The target was acylphosphatase, with this sequence: MARICLHAYVGGRVQGVGFRQATREEADRLELDGWVRNLDDGRVEVVWEGEEDRAKALERWLGRGPRHAEVSAVEVEQMPLQGIAGFVVRR

The starting binder was an antibody Fv, its VH and VL each numbered sequentially: VH: EVQLVQSGAEVKKPGESLKISCKGSGYILADLMFGWVRQMPGKGLEWMGIILPRNSKTRYSPSFQGQVTISADKSITTAYLQWSSLKASDTAMYYCARADGHRGPGLFDLWGQGTLVTVSS VL: DIVMTQTPLSSPVTLGQPASISCRSSQSLYVLLRPPELSWLQQRPGQPPRLLIYEVSNRASGVPDRFSGSGAGTDFTLKISRVEAEDVGVYYCMQSLRVPWTFGGGTKVEIK

This is the structural model for those sequences.
């Protein structure tokens, strides 16, 4: 189906709880490309692209996060396809 | 001291196969990506492709799709570039480079020494 | 494909004087609220390339502060505030926003 690229800022208690590693694992399972990183202001930033249904599945997962996370906000927007190769944890 | 060490120079004839290697030494994170870059004699740099060894996911430049094979062995932190049938126009310096995911995707922060491939009759 | 066009092709510079290298992309490298994926590489004679600048303006580890990068959208610049003998070589810009990742054609910096 159609490929899309999404960009998100995830707020809440989301750093120091395994969020980045869990996001990479979920993105791998969903066969998505992109990256995830911690921001200095305490948020997590995620860019991902792939098949639309799978990309939206990761968006929903980001609203929950891993077991010890407390997600309070997910600010998502669509971007043009980036052509990213693979999914990596930054920083 | 982290390094990318490439296999030695090759002199080949047209039609022969070749597989060259790029091995990370020192500390190399397994989820970093490796890229291959060609530099023809007296010319600039050309991105050939990239591989993420964790899952062997590869992306090729259209100019090189079907012309070469990029592969990796994550257990020994080694990336490979392979031709099934070399042409004289494949004569070039071939660099491998590491993409540092800590600073951003696609950023080549560490480069191998290069492998000179000469293909002549 | 995003074409990266560098000017000048050759930049002969008097030792101690500034040099400025331009890189233009055929498509905007704008990314929402973060720096473009635009880097600069240095290739000294007989050596592999070396990362100088990433994300437009950030110097890589060990790169002297006489190197600076700037730009946005489609127009980017590498500046060397005072050219030294060790700066002789070819400089490349590179975009890594969209596959295929592409380099500029290179700018040779040399001492005149």
């Amino acid at each position: 189906m159609a490929r899309i690229c999404l960009h998100a800022y995830v707020g809440g208690r989301v750093q120091g709880v395994g969020f980045r590693q869990a996001t990479r694992e979920e993105a791998d399972r969903l066969e998505l490309d992109g990256w995830v990183r911690n921001l200095d202001d305490g948020r997590v930033e995620v860019v991902w692209e792939g098949e639309e249904d799978r990309a939206k599945a990761l968006e929903r997962w980001l609203g929950r996060g891993p077991r010890h996370a407390e997600v309070s906000a997910v600010e998502v927007e669509q971007m043009p396809l980036q052509g990213i190769a693979g999914f990596v944890v930054r920083r | 001291e982290v390094q990318l060490v490439q296999s030695g120079a090759e002199v080949k004839k047209p039609g022969e196969s070749l597989k060259i290697s790029c091995k990370g030494s020192g500390y190399i994170l397994a989820d970093l990506m490796f890229g291959w870059v060609r530099q023809m004699p007296g010319k600039g740099l050309e991105w050939m492709g990239i591989i993420l060894p964790r899952n062997s996911k590869t992306r090729y430049s259209p100019s090189f799709q079907g012309q070469v094979t990029i592969s990796a062995d994550k257990s020994i932190t080694t990336a490979y570039l392979q031709w099934s049938s070399l042409k004289a126009s494949d004569t070039a310096m071939y660099y491998c480079a590491r993409a540092d995911g800590h600073r951003g995707p696609g950023l080549f922060d560490l480069w191998g020494q290069g492998t000179l491939v000469t293909v002549s009759s | 494909d995003i074409v990266m066009t560098q000017t000048p092709l050759s930049s002969p510079v008097t030792l101690g004087q500034p040099a400025s290298i331009s890189c233009r992309s055929s498509q905007s490298l704008y990314v929402l609220l973060r720096p473009p994926e635009l880097s600069w590489l240095q290739q000294r004679p007989g050596q592999p390339p070396r990362l100088l600048i990433y994300e437009v303006s950030n110097r890589a580890s060990g790169v002297p502060d006489r190197f600076s990068g700037s730009g946005a959208g489609t127009d980017f610049t590498l500046k060397i505030s005072r050219v030294e003998a060790e700066d002789v070589g070819v400089y490349y810009c590179m975009q890594s926003l969209r596959v295929p990742w592409t380099f500029g054609g290179g700018t040779k910096v040399e001492i005149k």

Every structure and binding verdict here came from computation, and none was measured.

We began with the swap VH H102S. This CDR-H3 histidine rested against the target's R91, and their backbones shared a hydrogen bond. The swap yielded a binder predicted to be about equivalent to the start, which remained our template, the best design so far. Serine gave up the packing but kept the hydrogen bond, which suggested that the histidine ring was dispensable.

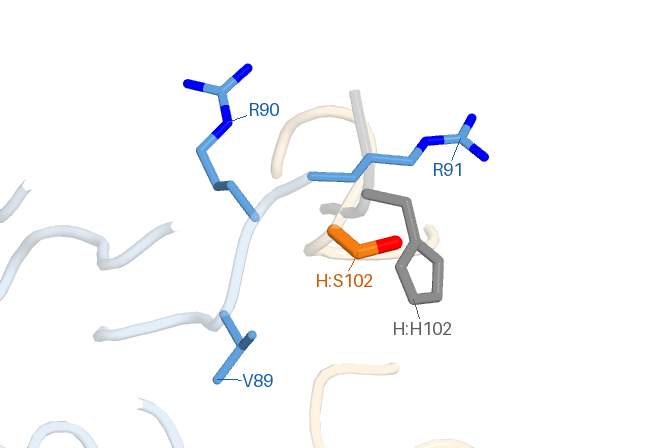
VH H102S beside V89, R90 and R91, with the old side chain gray, the new one orange and target residues blue. These views use one predicted model apiece and draw its polar contacts as dashes; some don't hold up in repeat predictions, and the text doesn't count them.

Next came VH P105K, at a CDR-H3 proline lying against the target's W35 and R90. Predicted affinity worsened. The lysine could not be placed reliably, so its contacts were unknown. Plausibly, a compact ring that stiffened the loop suited this spot better than a flexible, positive chain near an arginine.

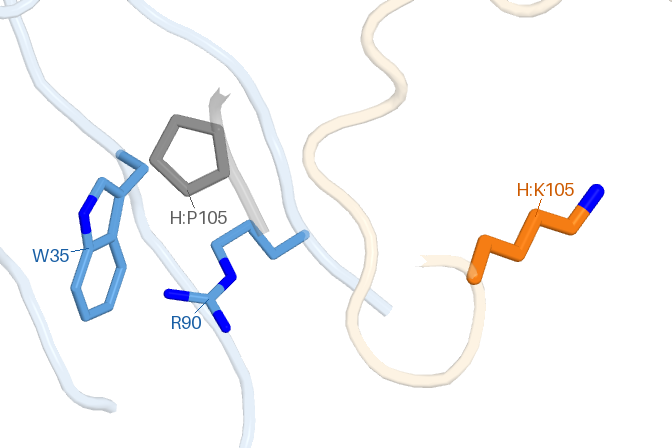
VH P105K near target W35 and R90, with the variant laid onto the template's pose.

The third variant was VH K57R/H102S. The lysine, in CDR-H2, formed a salt bridge with the target's D33, while the histidine met R91 as before. Together, the swaps increased predicted affinity, and this became the template. VH R57 kept the bridge and also leaned on target E31, despite coming near the positive R3, and VH N55 gained a hydrogen bond to target D28. Since the serine alone had been neutral, the arginine probably supplied the benefit, its broad charged tip suiting this acidic patch.

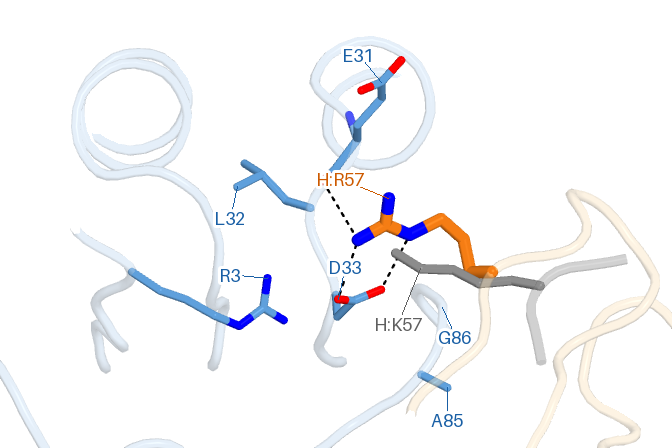
VH K57R with target R3, E31, L32 and D33.

Then we had VL L97T, in CDR-L3, where leucine only grazed the target's Q82. In this variant, modelled recognition of the target improved over the template, and the swap was carried forward. Threonine itself merely brushed target Q82 and G83. Elsewhere, VL L33 settled against the target's H7 and W35, and VH N55 against D28, while VL E55 lost its salt bridge to R90. The benefit may have been indirect, since the threonine's own contacts did not explain it.

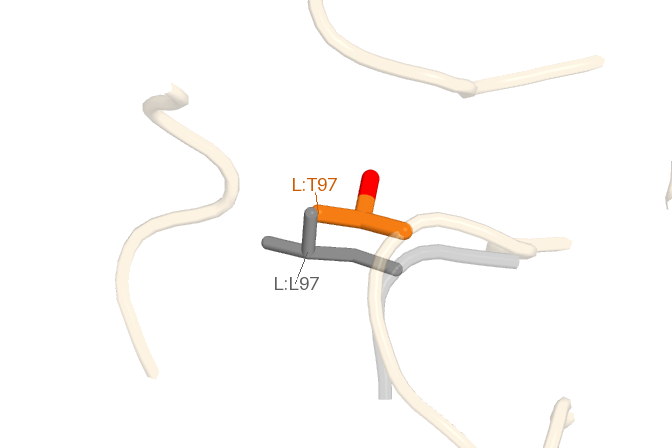
VL L97T, with the old binder laid onto the new pose and no target residue close enough to draw.

VH M33N changed a CDR-H1 methionine that, in this template, lightly touched the target's A85 and G86. The computed verdict was strongly destabilizing for binding. No dependable pose emerged for the asparagine. Perhaps methionine filled space and supported the neighboring loops in a way that a shorter, polar residue could not.

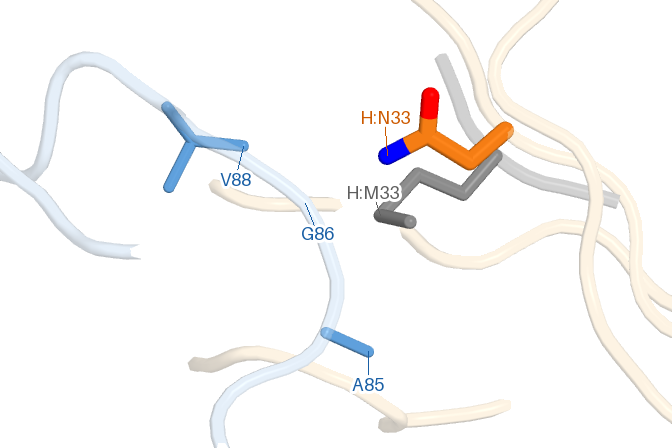
VH M33N near target A85, G86 and V88, with the variant laid onto the template's pose.

In the same loop came VH D31W. The aspartate had a salt bridge to the target's R24, contact with V88 and a hydrogen bond to the backbone of V89. This swap yielded a far looser predicted binder. Tryptophan lay against R24 but reproduced none of those interactions, and VH R54 lost its hydrogen bond to the target's F87 backbone. A bulky neutral ring apparently both removed a charge pair and disturbed the adjacent loop.

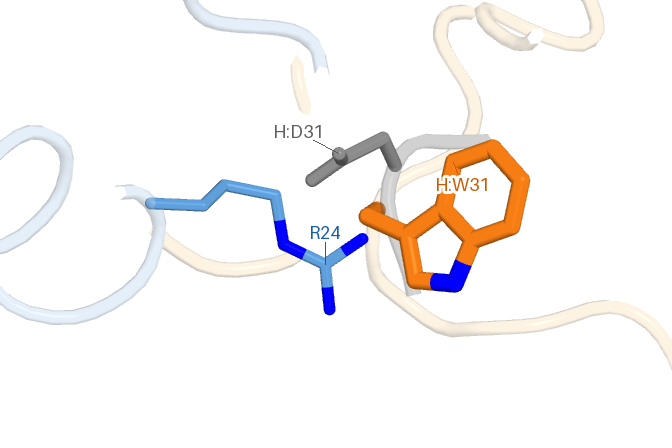
VH D31W beside target R24, with the old binder laid onto the new pose.

We moved to VH R54K, in CDR-H2. This arginine bridged to the target's D28, hydrogen bonded to the F87 backbone and lay against R24 despite their shared charge. Expected affinity fell. Lysine kept only the unfavorable closeness to R24, and VH D31 lost its hold on target V88 and V89. So positive charge alone seemed insufficient. Arginine's flat guanidinium group can stack and donate hydrogen bonds in several directions, which lysine's tip does not match.

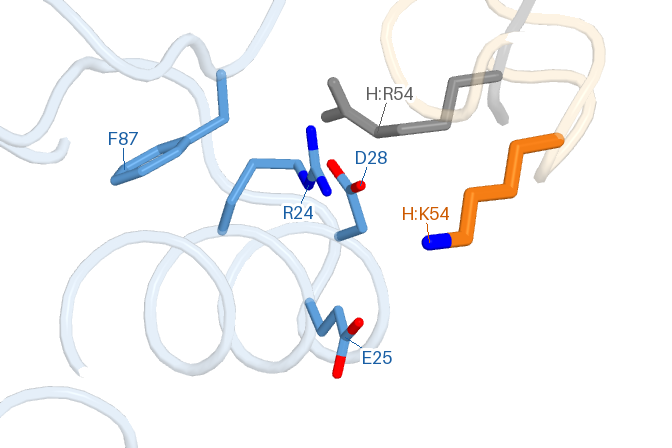
VH R54K among target R24, E25, D28 and F87.

VH I50W, also in CDR-H2, replaced an isoleucine that just reached the target's A85. The change sharply decreased predicted affinity. There was no trustworthy pose to inspect, but a reasonable guess was that tryptophan needed more room than this part of the interface offered.

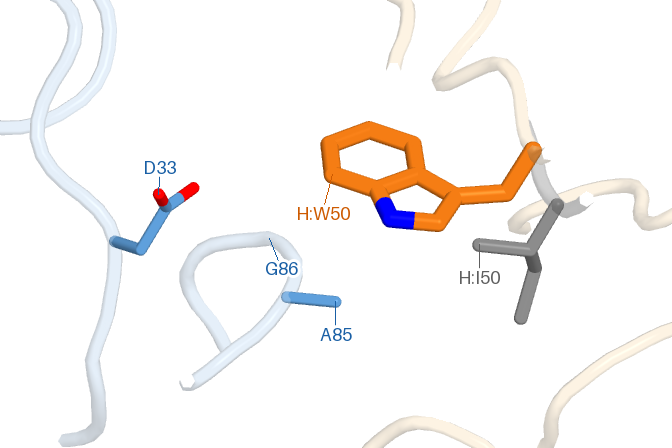
VH I50W near target D33, A85 and G86.

VH R54G returned to the arginine that engaged the target's R24, D28 and F87. In this variant, modelled recognition was far poorer than in the template. The pose was uncertain, but glycine had no side chain with which to make those contacts, and it may also have loosened the loop. Taken with the lysine result, this pointed to a need for arginine itself.

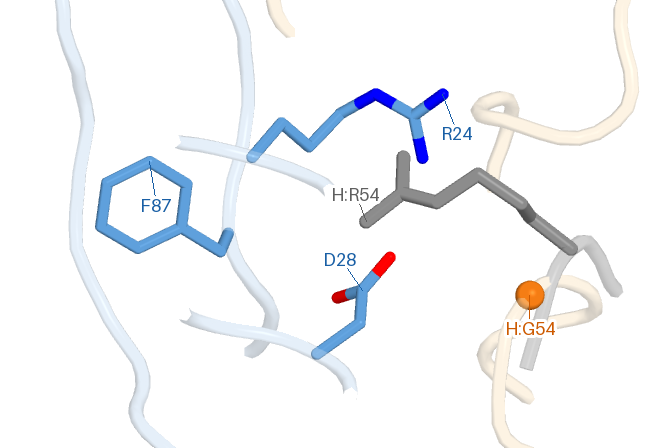
VH R54G with target R24, D28 and F87.

The next variant spanned both chains, VH G101L/VL E37Y. The CDR-H3 glycine skimmed the target's V88, and the CDR-L1 glutamate had marginal contact with R90. The predicted verdict was roughly neutral, so the template stayed. Leucine now nestled against target G86 and V88, tyrosine found no steady partner, and VH D31 lost its contacts with target V88 and V89. Gains and losses may have cancelled, though neither swap was tried alone.

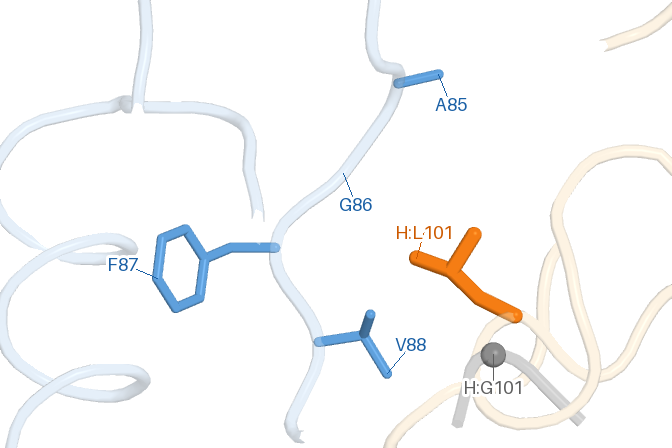
VH G101L beside target A85, G86, F87 and V88.

VH N55D/G101E changed that glycine again, along with the CDR-H2 asparagine that touched and hydrogen bonded to the target's D28. The pair yielded a binder predicted to be much looser. Neither new residue could be positioned with confidence. An aspartate facing D28 would invite repulsion, and a glutamate near V88 might bury a charge, but the blame could not be divided between them.

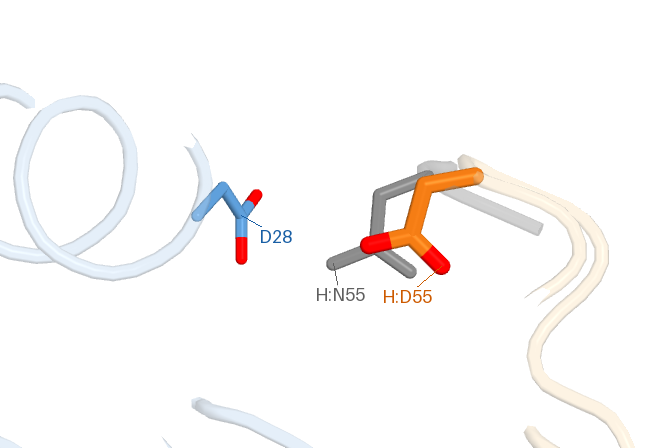
VH N55D beside target D28.

Then came VL L33D, at a CDR-L1 leucine resting on the target's H7 and W35. Predicted affinity improved greatly, and this became the template. The aspartate made only glancing contact with target R37, while its neighbor VL L32 took over the packing on H7 and W35. The loop may have found a better arrangement, with a leucine still covering the aromatic patch and an acid near a positive residue. The model showed no salt bridge there, however.

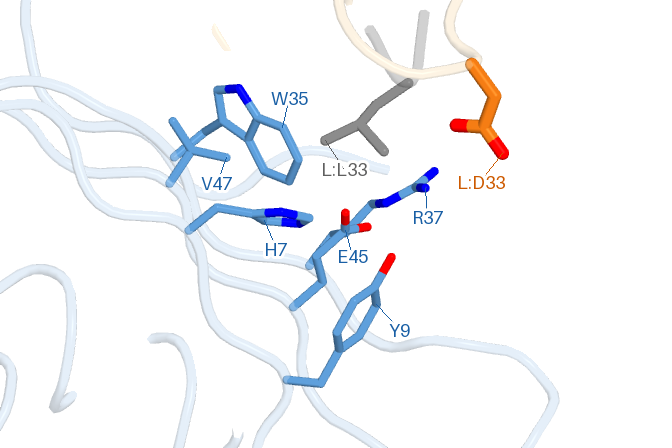
VL L33D with target H7, W35 and R37 among the surrounding residues.

VH R103D reversed the charge of a CDR-H3 arginine that sat close to the target's similarly charged R91. The change left predicted affinity essentially unaltered and was not kept. The backbone of VH D103 hydrogen bonded to R91, and VH S102 traded its backbone-to-backbone bond for a different hydrogen bond to that residue. Apparently the repulsion had cost little, perhaps because the target's last residue could move freely.

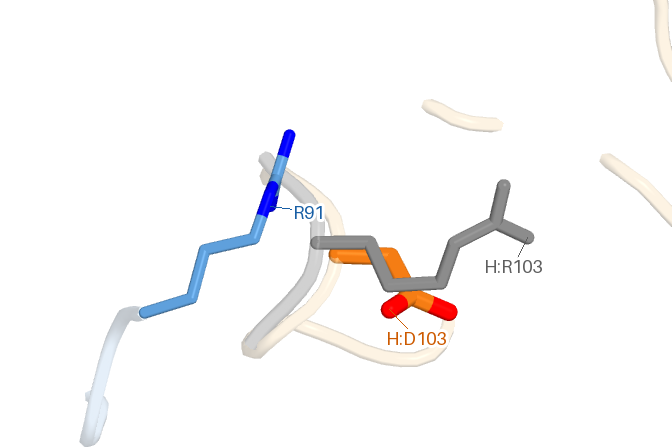
VH R103D beside target R91.

Staying in CDR-H3, we reached VH S102W/G104W. The serine shared a backbone hydrogen bond with the target's R91, and the glycine scarcely met R90. Here, computed recognition was much poorer than in the template. VH W104 pressed against target W35 and R90, but VH W102 had no stable contact. Farther off, VH D31 and VH R57 lost hydrogen bonds to the target's backbone, and VL L32 left target M79. The added bulk probably shifted the binder, though either tryptophan could have been responsible.

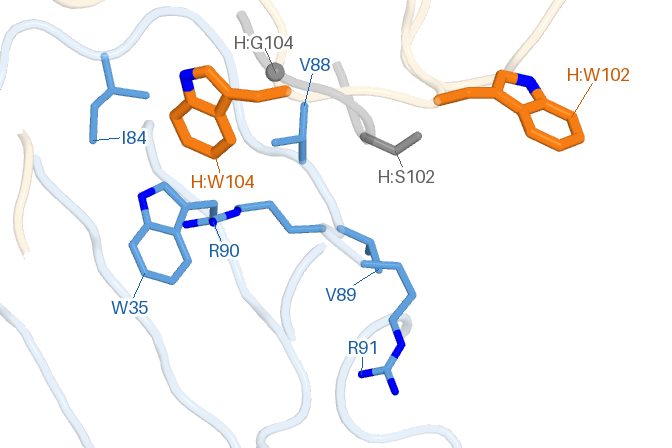
VH S102W/G104W near target W35, V88, R90 and R91.

VH R103H revisited the arginine next to the target's R91. The verdict, as predicted by the model, was about neutral for binding, and the template stood. Histidine lay against R91 and hydrogen bonded to it, yet those contacts brought no clear advantage. With arginine, aspartate and histidine all faring alike, this position seemed tolerant.

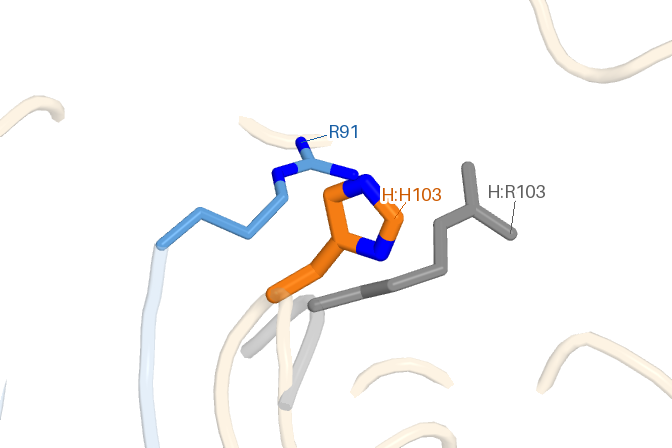
VH R103H beside target R91.

VH D31N put an amide in place of the aspartate that formed a salt bridge with the target's R24, touched R24 and V88, and bonded to the V89 backbone. The swap yielded a looser predicted binder. Asparagine preserved the V88 and V89 contacts but let go of R24, and a salt bridge from VL E55 to target R90, present again in this template, also went. Both replacements at this position thus argued for the negative charge, with the similarly shaped one costing less.

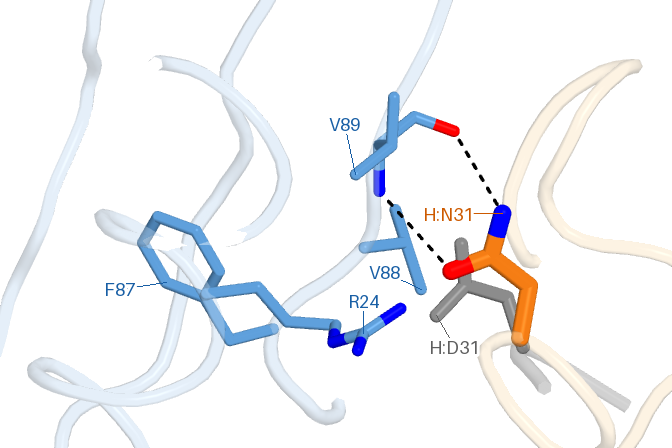
VH D31N with target R24, F87, V88 and V89.

VH L52N changed a CDR-H2 leucine in faint contact with the target's G86 and F87. Expected affinity worsened greatly. Asparagine formed a hydrogen bond to target D28, while VH D31 lost its packing on R24 and V88 and its bond to V89. The leucine may have been a hydrophobic spacer that kept its neighbors aligned, a role that a new hydrogen bond could not replace.

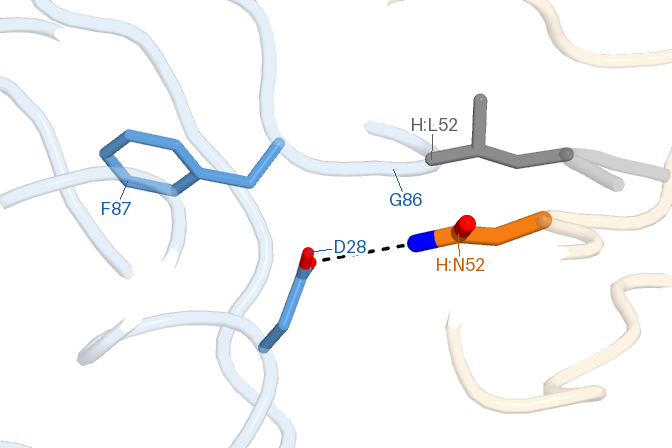
VH L52N near target D28, G86 and F87.

The best design overall therefore carried VH K57R/H102S and VL L97T/L33D. It was predicted to bind far better than the start, with a confidently modelled interface, and this was its sequence: VH: EVQLVQSGAEVKKPGESLKISCKGSGYILADLMFGWVRQMPGKGLEWMGIILPRNSRTRYSPSFQGQVTISADKSITTAYLQWSSLKASDTAMYYCARADGSRGPGLFDLWGQGTLVTVSS VL: DIVMTQTPLSSPVTLGQPASISCRSSQSLYVLDRPPELSWLQQRPGQPPRLLIYEVSNRASGVPDRFSGSGAGTDFTLKISRVEAEDVGVYYCMQSTRVPWTFGGGTKVEIK

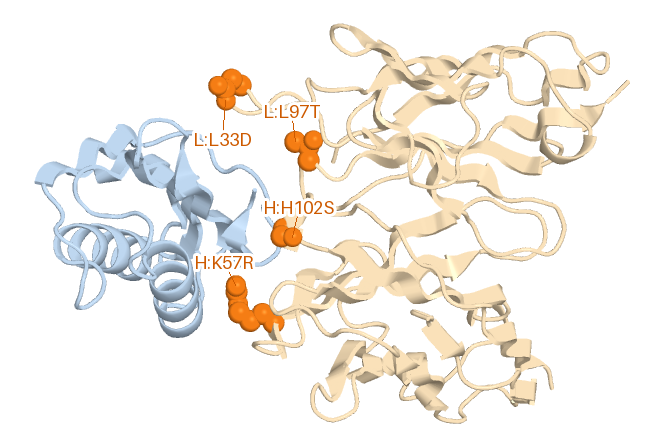
The whole final complex, with the target pale blue, the binder pale orange and the side chains that differ from the start as orange spheres.

So what did this target want? Around its R24, D28 and D33, the predictions favored closely matched polar side chains. That meant aspartate at VH 31 for R24, arginine at VH 54 for D28 and the F87 backbone, and probably arginine at VH 57 for E31 and D33. VH N55 added a hydrogen bond to D28, and VH R59, never varied, also bridged to D33.

On the light chain, they favored aspartate at VL 33 and threonine at VL 97, with VL L32 covering the target's H7, W35 and M79. In the final model, VL E37 and VL E55 paired with target R90, while VL R98 and VL V99 held the target's loop from L81 to A85, although no variant isolated these contributions.

The predictions also favored keeping the moderately sized hydrophobic residues at VH 33, 50 and 52, however slight their contacts looked, and the proline at VH 105. There was more freedom at VH 103, and VH 102 accepted histidine or serine. The things to avoid were tryptophan at VH 31 or 50, paired tryptophans at VH 102 and 104, paired acids at VH 55 and 101, and even conservative swaps that broke the salt bridges to the target's R24 and D28.